# Tuning a minibinder against FliW, swap by swap

FliW is a flagellar assembly factor, and our target is the version from Gemmatimonas, or possibly one domain of it.

Target sequence: MSHAVMDQQDRSTTTYTITSPAVGTIEVSGDAVMHFTEALWGFPERTTYALLPAARQGLWWLLSVDEPQTTFVLADPFVGHTDYGIDLGDSERDALQIVEPTDALALVMVALPMTSSEPVTGNFRAPIVFNISKGLAQQIVNRDEQYSLREPMDLSAYPVAEDGLRLS

The site combines strands, loops and a little helix. A 76-residue minibinder approaches it with a helix, an acidic loop and strands of its own.

Starting binder: PKKYILTPAELAEVKKLGDKLLEYPTEEPVTVLSVDMYLLEDVEDDDDGDFEIFIATVRYLVNGKLAPPVVLIFIR

This is the structural model for those sequences.
């Protein structure tokens, strides 16, 4: 049990002001704030992020609360890979307080190629699993070895959300 | 992290690809103004091979209006 998470017992009464290049200045409910049980790989010292829906359905912004220039695009892997699955072990389920499959949301970090002839990729080998209702997140290793750190993705499969489709 | 200076060819490709992820709204034109890129990590992987991970701040316009910059991950 993380001390940081237990210190924020009523997340809906906490409001964060985030000023970042990606979103400008916004007010974020504590309900949108995710506490990573372990820092994201490659980004030590940042464990608190806001998870916000992006303009395309199935895409999300992950914004560091403490350093909002740190912003990532995450994608729902099932949109283009309907057979994608993750298998959480007991320690991972305990850390994320996941009791039922519907407690979990798995997203993958999106990366752009530096050459236009190459595809956009997602890190399907190491998805980020969220328990949104508890405000918890953890990057895990997918036990299915068929997926890679650079799994090709087709962003055209993610439809643009019209008029105010937001997750709250 | 170490600043990575894009070649003119790389910059052109990155600017073009940034539009693909930054399409908002769908019918509005996006113009990339600048890309400030940093090498984050060199990866060696038995299955995926060797590649480099970069983090970049992309500054852009949407329909001619300055949008908040975005941080994106690039690989090579």
């Amino acid at each position: 049990m993380s001390h940081a998470v237990m210190d924020q017992q009523d997340r809906s009464t906490t409001t964060y002001t985030i000023t970042s290049p990606a979103v400008g200045t916004i007010e974020v409910s504590g309900d949108a704030v995710m506490h990573f049980t372990e820092a994201l790989w490659g980004f030590p010292e940042r464990t608190t992020y806001a998870l916000l829906p992006a303009a395309r359905q199935g895409l999300w912004w992950l914004l560091s609360v403490d350093e909002p220039q740190t912003t990532f695009v995450l994608a729902d892997p099932f949109v283009g890979h309907t057979d994608y699955g993750i298998d959480l072990g007991d320690s991972e389920r305990d850390a994320l307080q996941i009791v039922e499959p519907t407690d979990a949301l798995a997203l993958v970090m999106v990366a752009l190629p530096m050459t236009s002839s190459e595809p956009v990729t997602g890190n399907f080998r190491a998805p980020i699993v969220f328990n949104i209702s508890k405000g918890l997140a953890q990057q895990i290793v997918n036990r299915d070895e068929q997926y890679s750190l650079r799994e090709p993705m087709d962003l055209s499969a993610y439809p643009v959300a019209e008029d105010g489709l937001r997750l709250s | 992290p170490k600043k990575y200076i894009l070649t003119p060819a790389e910059l052109a490709e990155v600017k073009k690809l940034g539009d693909k992820l930054l399409e908002y709204p769908t019918e509005e034109p996006v113009t990339v103004l600048s890309v400030d890129m940093y090498l984050l990590e060199d990866v060696e992987d038995d299955d995926d091979g060797d590649f480099e991970i970069f983090i970049a701040t992309v500054r852009y316009l949407v329909n001619g209006k300055l949008a908040p910059p975005v941080v994106l991950i690039f690989i090579r």

At the outset, the binder's last strand forms backbone hydrogen bonds with target Leu112 and Met114, while its acidic loop lies by target Arg125 and Leu149. Every structure and binding outcome here is computed, not measured. Each mutant modifies the running best, initially this starting design.

## 1. Y24K+E28K+I75T

Would this mutant bind weaker than the running best, or stronger?

Prediction: Weaker, most likely.

Binder Ile75, in the last strand, packs against target Ala111, Thr121 and Arg150. Threonine gains a hydrogen bond to Arg150 but loses that packing and the backbone bond to target Met114. The new lysines make little or no contact, and the binder shifts. Looser strand pairing may explain the drop.

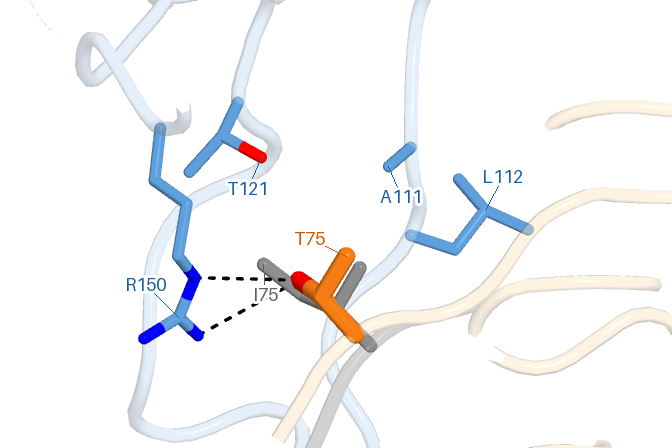
I75T beside target Ala111, Leu112, Thr121 and Arg150, with the old side chain gray, the new one orange and target residues blue. Dashes in these pictures mark polar contacts in a single prediction; a bond that most other predictions lack is treated as absent in the text.

## 2. L6F+E13R+V14F

Would L6F+E13R+V14F make the binder better?

Prediction: Probably not; it looks far worse.

No reliable binding arrangement emerges. Glu13, on the binder's helix, hydrogen-bonds to target Ser116, and arginine reverses its charge. Binder Leu6 and Val14 only graze target Met114, so phenylalanines might crowd that spot.

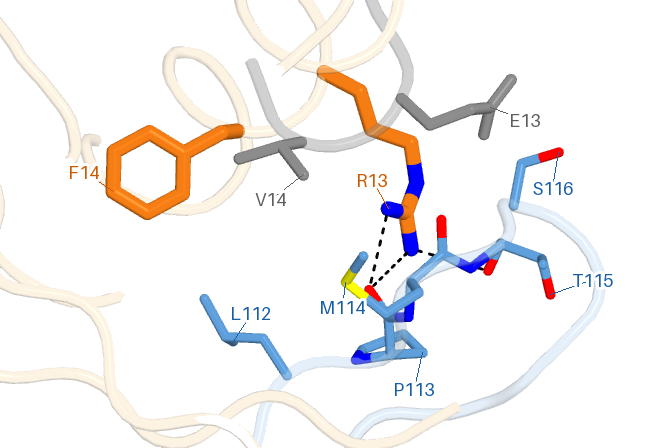
E13R and V14F near target Leu112 through Ser116.

## 3. F51D+L61E+P68S

How does this mutant stack up against the running best?

Prediction: Far behind it.

The complex becomes too uncertain to read. Binder Phe51, in the second strand, rests on target Leu149 and Arg150, and a small, charged aspartate is a poor substitute for its ring. Binder Leu61 and Pro68 have no consistent target contacts, though replacing them could affect the fold.

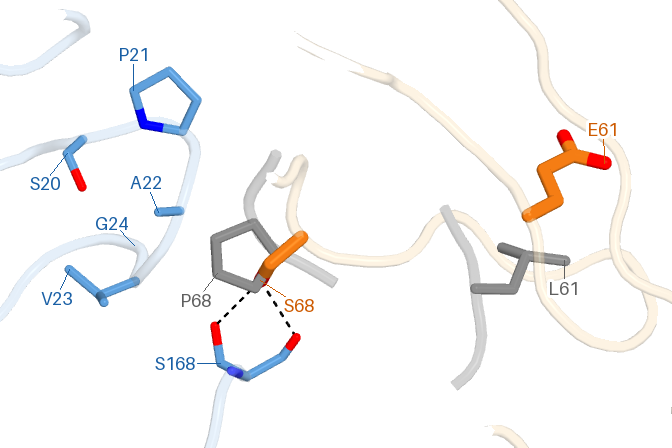
P68S and L61E with target Ser20 through Gly24 and Ser168.

## 4. K20E+V71I+I75T

Would K20E+V71I+I75T weaken binding or strengthen it?

Prediction: Weaken it greatly, most likely.

The binder finds no convincing position. Its helix residue Lys20 only brushes target Leu155, while its Val71 packs against target Thr71. Enlarging Val71 and trimming Ile75 together might disturb the last strand's fit, but the charge reversal could also matter.

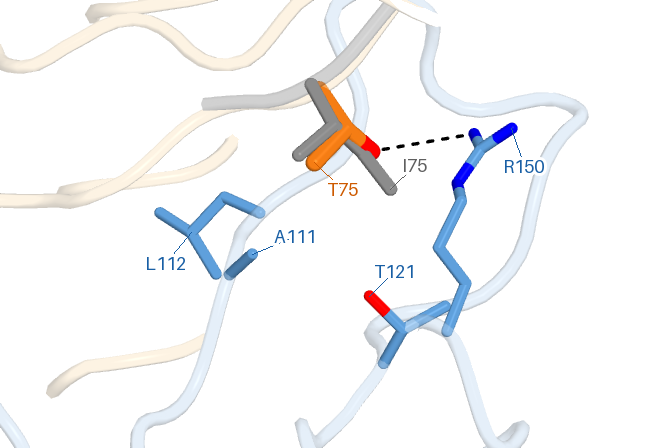
I75T with target Ala111, Leu112, Thr121 and Arg150.

## 5. E13K+K20A+P69R

Would these swaps improve the binder?

Prediction: Probably not; it looks much worse.

Where it docks is now unclear. Lysine cannot accept hydrogen bonds as binder Glu13 can at target Ser116. Binder Lys20 has little contact to lose, while loop residue Pro69, which skims target Pro21 and Ala22, may supply useful rigidity.

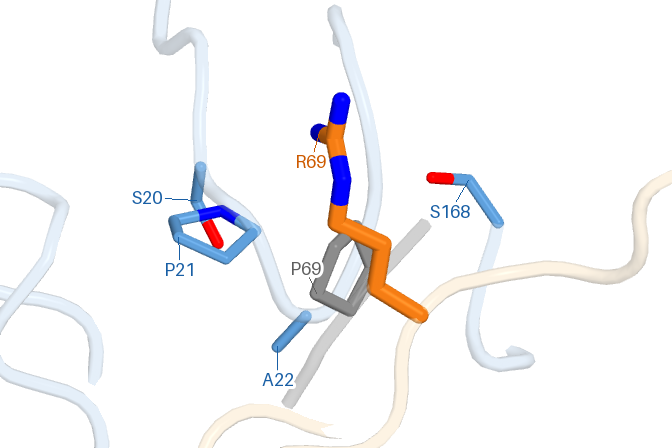
P69R near target Ser20, Pro21, Ala22 and Ser168.

## 6. E13K+M37I

Where does E13K+M37I stand against the running best?

Prediction: A long way behind.

Again there is no dependable complex. Besides the charge reversal beside target Ser116, this mutant changes binder Met37, which packs on target Met114 from the first strand. Shorter, branched isoleucine may not reach as well.

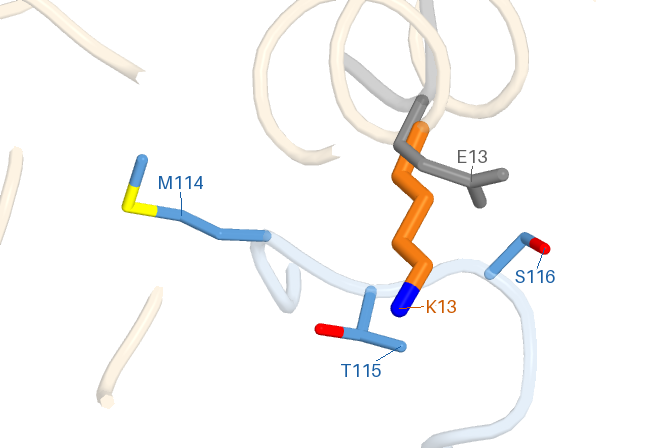
E13K laid onto the earlier design's pose, with target Met114, Thr115 and Ser116.

## 7. E10L+R76I

Would this mutant bind less tightly, or more?

Prediction: Far less tightly, most likely.

Binder Glu10, on the helix, and Arg76, at the chain's end, both lean on target Met114. Hydrophobic replacements sound suitable for a methionine, yet no credible arrangement results. The old contacts don't explain why.

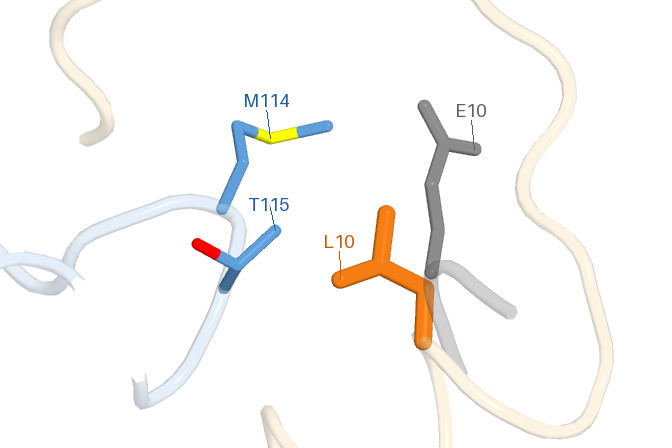
E10L beside target Met114 and Thr115.

## 8. P68Q+I75T

Would P68Q+I75T make a better binder?

Prediction: Probably, yes.

In the binder's loop, Gln68 reaches target Ser168, where proline had no lasting contact. Thr75 hydrogen-bonds to target Arg150, this time keeping the Ala111 packing and both backbone bonds to Leu112 and Met114. Binder Asp45 also gains a salt bridge with target Arg125, though Asp48 loses its backbone bond to Arg150.

Threonine may work here because the strand pairing survives, but neither swap is tested alone. Both carry forward into the new running best.

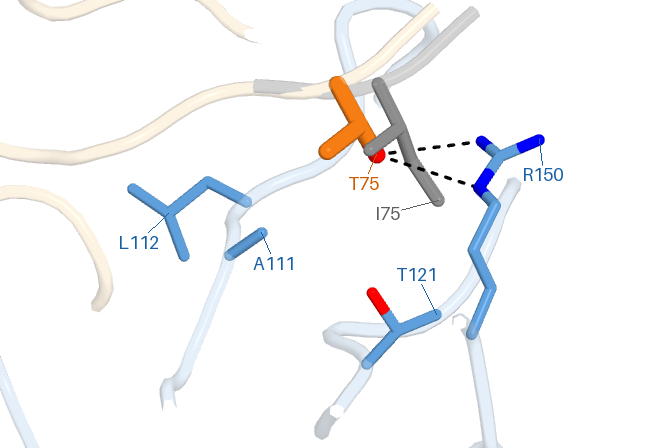
I75T alongside target Ala111, Leu112, Thr121 and Arg150.

## 9. E13K+D48G

How does E13K+D48G compare with the running best?

Prediction: It trails badly.

The binder's placement is unresolved. Its loop residue Asp48 forms a salt bridge with target Arg125 and hydrogen bonds with Ser148 and the Leu149 backbone. Glycine has no side chain to offer that network, and Lys13 again replaces the partner of target Ser116.

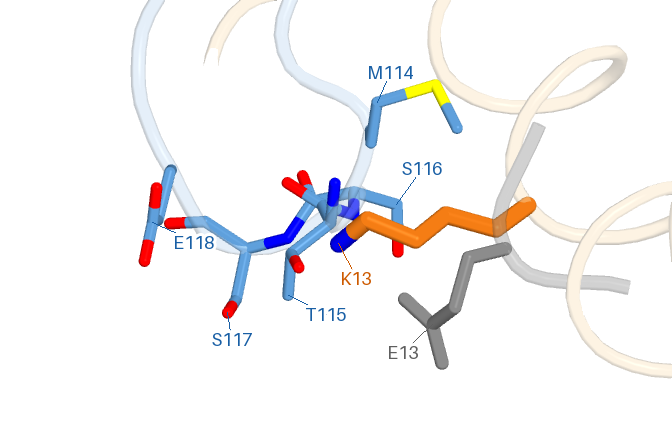
E13K laid onto the earlier design's pose, with target Met114 through Glu118.

## 10. E13A+K20A+D47N

Would this mutant bind weaker than the running best, or stronger?

Prediction: Much stronger, most likely.

Binder Ala13 gives up the hydrogen bonds to target Ser116, and Ala20 gives up packing on target Val120. Asn47 exchanges a salt bridge with target Arg125 for a hydrogen bond to the target's Glu145 backbone.

The binder also shifts. Its Val14 and Leu17 now pack on target Met114, and Leu17 picks up Thr115, although some other helix contacts disappear. Smaller side chains may let the helix settle more favorably, but the credit cannot be divided. All three swaps join the running best.

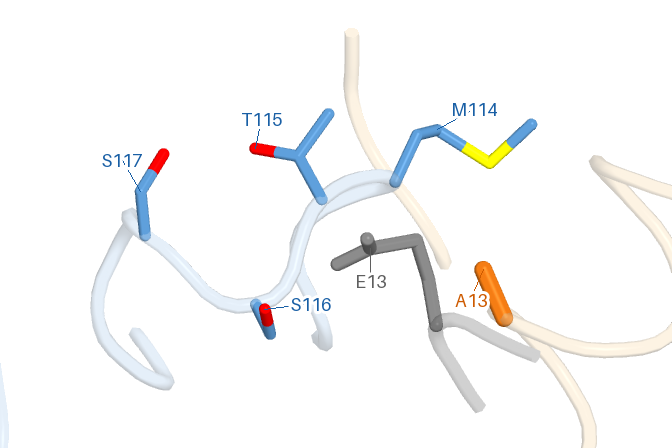
E13A beside target Met114 through Ser117.

## 11. A13E+Y24K+F51D

Would A13E+Y24K+F51D make the binder better?

Prediction: Probably not; it looks far worse.

No trustworthy complex forms. Two binder rings become charged side chains: Tyr24, now lying against target Arg56, Leu155 and Ser156, and Phe51, against target Leu149 and Arg150. Lost packing is a plausible cause, and restoring Glu13 might also crowd the repositioned helix.

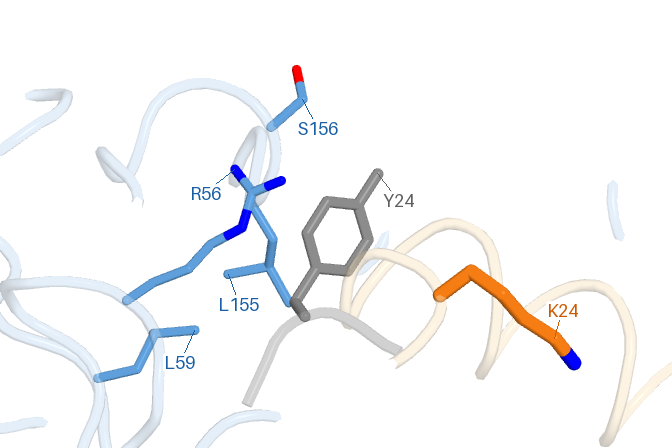
Y24K laid onto the earlier design's pose, with target Arg56, Leu59, Leu155 and Ser156.

## 12. F51W+L66Y+I73V

How does this mutant stack up against the running best?

Prediction: Far behind it.

These modest-looking swaps leave the docking uncertain. Tryptophan may be too bulky for binder Phe51's place on target Leu149 and Arg150. Valine shortens binder Ile73, which packs on target Ala111 and pairs with Leu112. The binder's loop residue Leu66 merely grazes target Ala22.

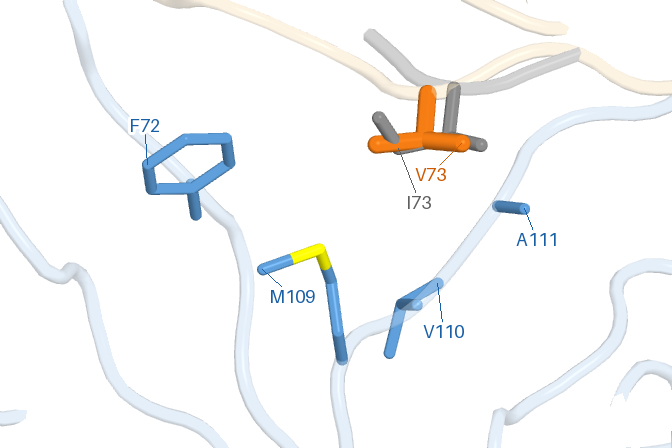
I73V with target Phe72, Met109, Val110 and Ala111.

## 13. Y24K+L66P+F74Y

Would Y24K+L66P+F74Y loosen binding or tighten it?

Prediction: Loosen it sharply, most likely.

The complex has no well-defined arrangement. Binder Phe74 sits against target Leu112 and Met114, hydrophobic neighbors that may not welcome tyrosine's hydroxyl. The binder also loses its Tyr24 ring, and Pro66 constrains a loop.

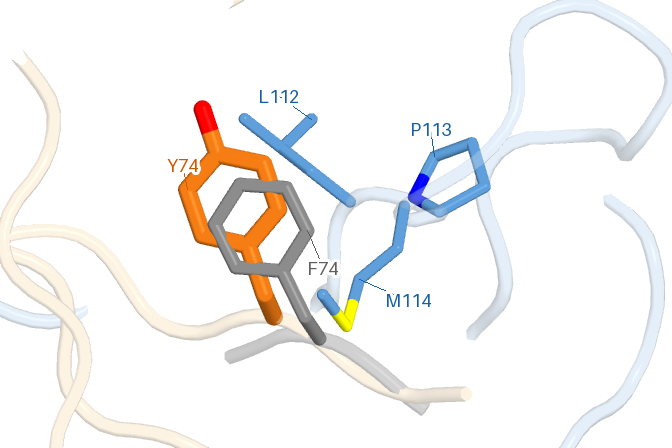
F74Y near target Leu112, Pro113 and Met114.

## 14. I55T+F74M

Would this pair improve the binder?

Prediction: Probably not; it looks much worse.

Both strand positions keep their partners: binder Thr55 touches target Phe43, and binder Met74 touches target Leu112 and Met114. However, binder Val14 and Leu17 come off Met114, despite small gains elsewhere. A polar threonine and a flexible methionine may support the hydrophobic interface less well.

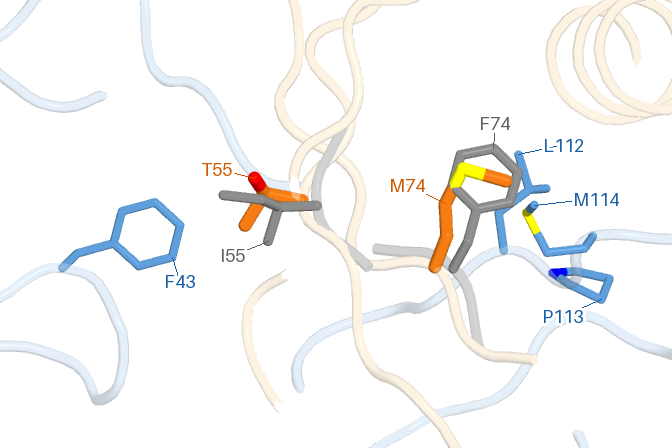
F74M and I55T with target Phe43, Leu112, Pro113 and Met114.

## 15. L22F+P69N

Where does L22F+P69N stand against the running best?

Prediction: A long way behind.

On the binder's helix, Phe22 packs against target Trp61, which leucine only brushed. Asn69, like the proline before it, barely reaches the target loop around Gln69. But the binder shifts, and although new contacts appear, its Val14 and Leu17 leave target Met114. That loss may outweigh the aromatic contact.

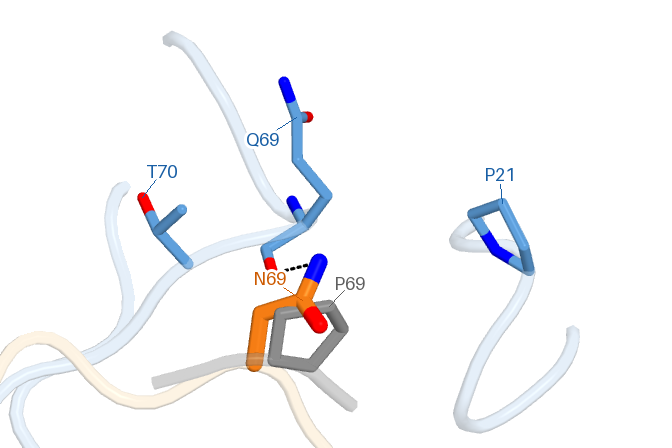
P69N near target Pro21, Gln69 and Thr70.

## 16. A13F+Y24W+R76A

Would this mutant bind weaker than the running best, or stronger?

Prediction: Much weaker, most likely.

It yields no believable binding mode. Phenylalanine adds bulk where binder Ala13 skims target Met114, and Ala76 removes most of a side chain that packs there. Tryptophan may overfill binder Tyr24's spot among target Arg56, Leu155 and Ser156.

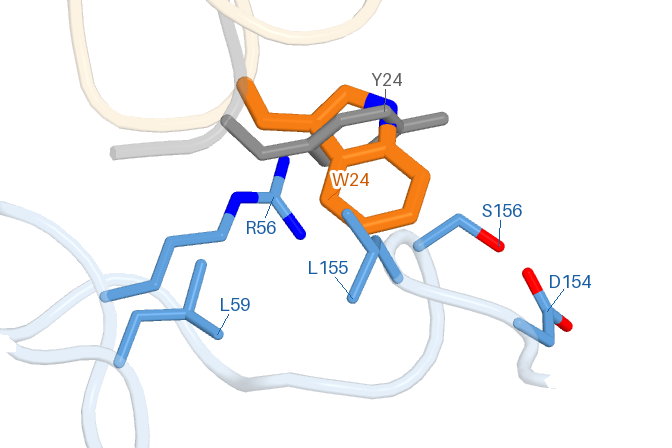
Y24W laid onto the earlier design's pose, with target Arg56, Leu59, Asp154, Leu155 and Ser156.

## What FliW wants from a binder

The overall best is mutant 10, carrying E13A+K20A+D47N+P68Q+I75T. It is predicted to bind far better than the start, with a confidently modelled interface.

Final binder: PKKYILTPAELAAVKKLGDALLEYPTEEPVTVLSVDMYLLEDVEDDNDGDFEIFIATVRYLVNGKLAQPVVLIFTR

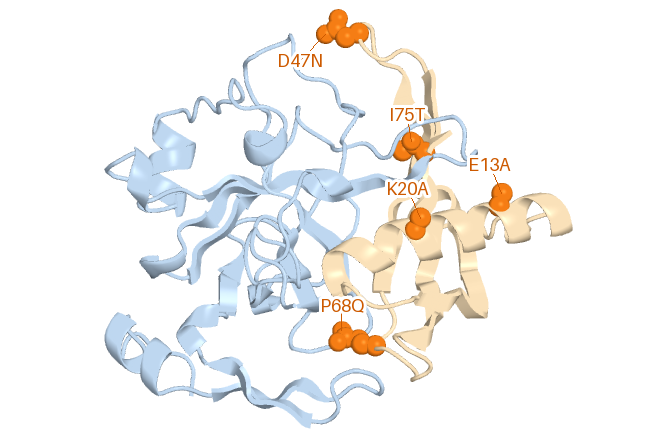
The whole final complex, with the target pale blue, the binder pale orange and side chains that differ from the start as orange spheres.

Every mutant combines swaps, so preferences at individual positions are inferences.

The predictions favor a paired strand with hydrophobic packing around it. Binder Val71, Ile73 and Thr75 make backbone bonds to target Thr71, Leu112 and Met114, and Thr75 also hydrogen-bonds to Arg150. Binder Val14, Leu17, Met37, Phe74 and Arg76 gather around target Met114. Alanines at binder positions 13 and 20 appear to suit that helix face.

Farther out, they favor keeping binder Tyr24 against target Arg56 and Leu155, Phe51 against Leu149 and Arg150, and Ile55 against Phe43. Charge belongs where it has a partner: binder Asp45 and Asp48 with target Arg125, and binder Glu27 with target Arg56. Neutral, polar Asn47 and Gln68 add hydrogen bonds from the binder's loops.

The predictions argue against positive or bulky side chains at binder position 13, against replacing the aromatics at 24, 51 and 74, even with other rings, and against gaining a new contact at the cost of the helix's packing on target Met114.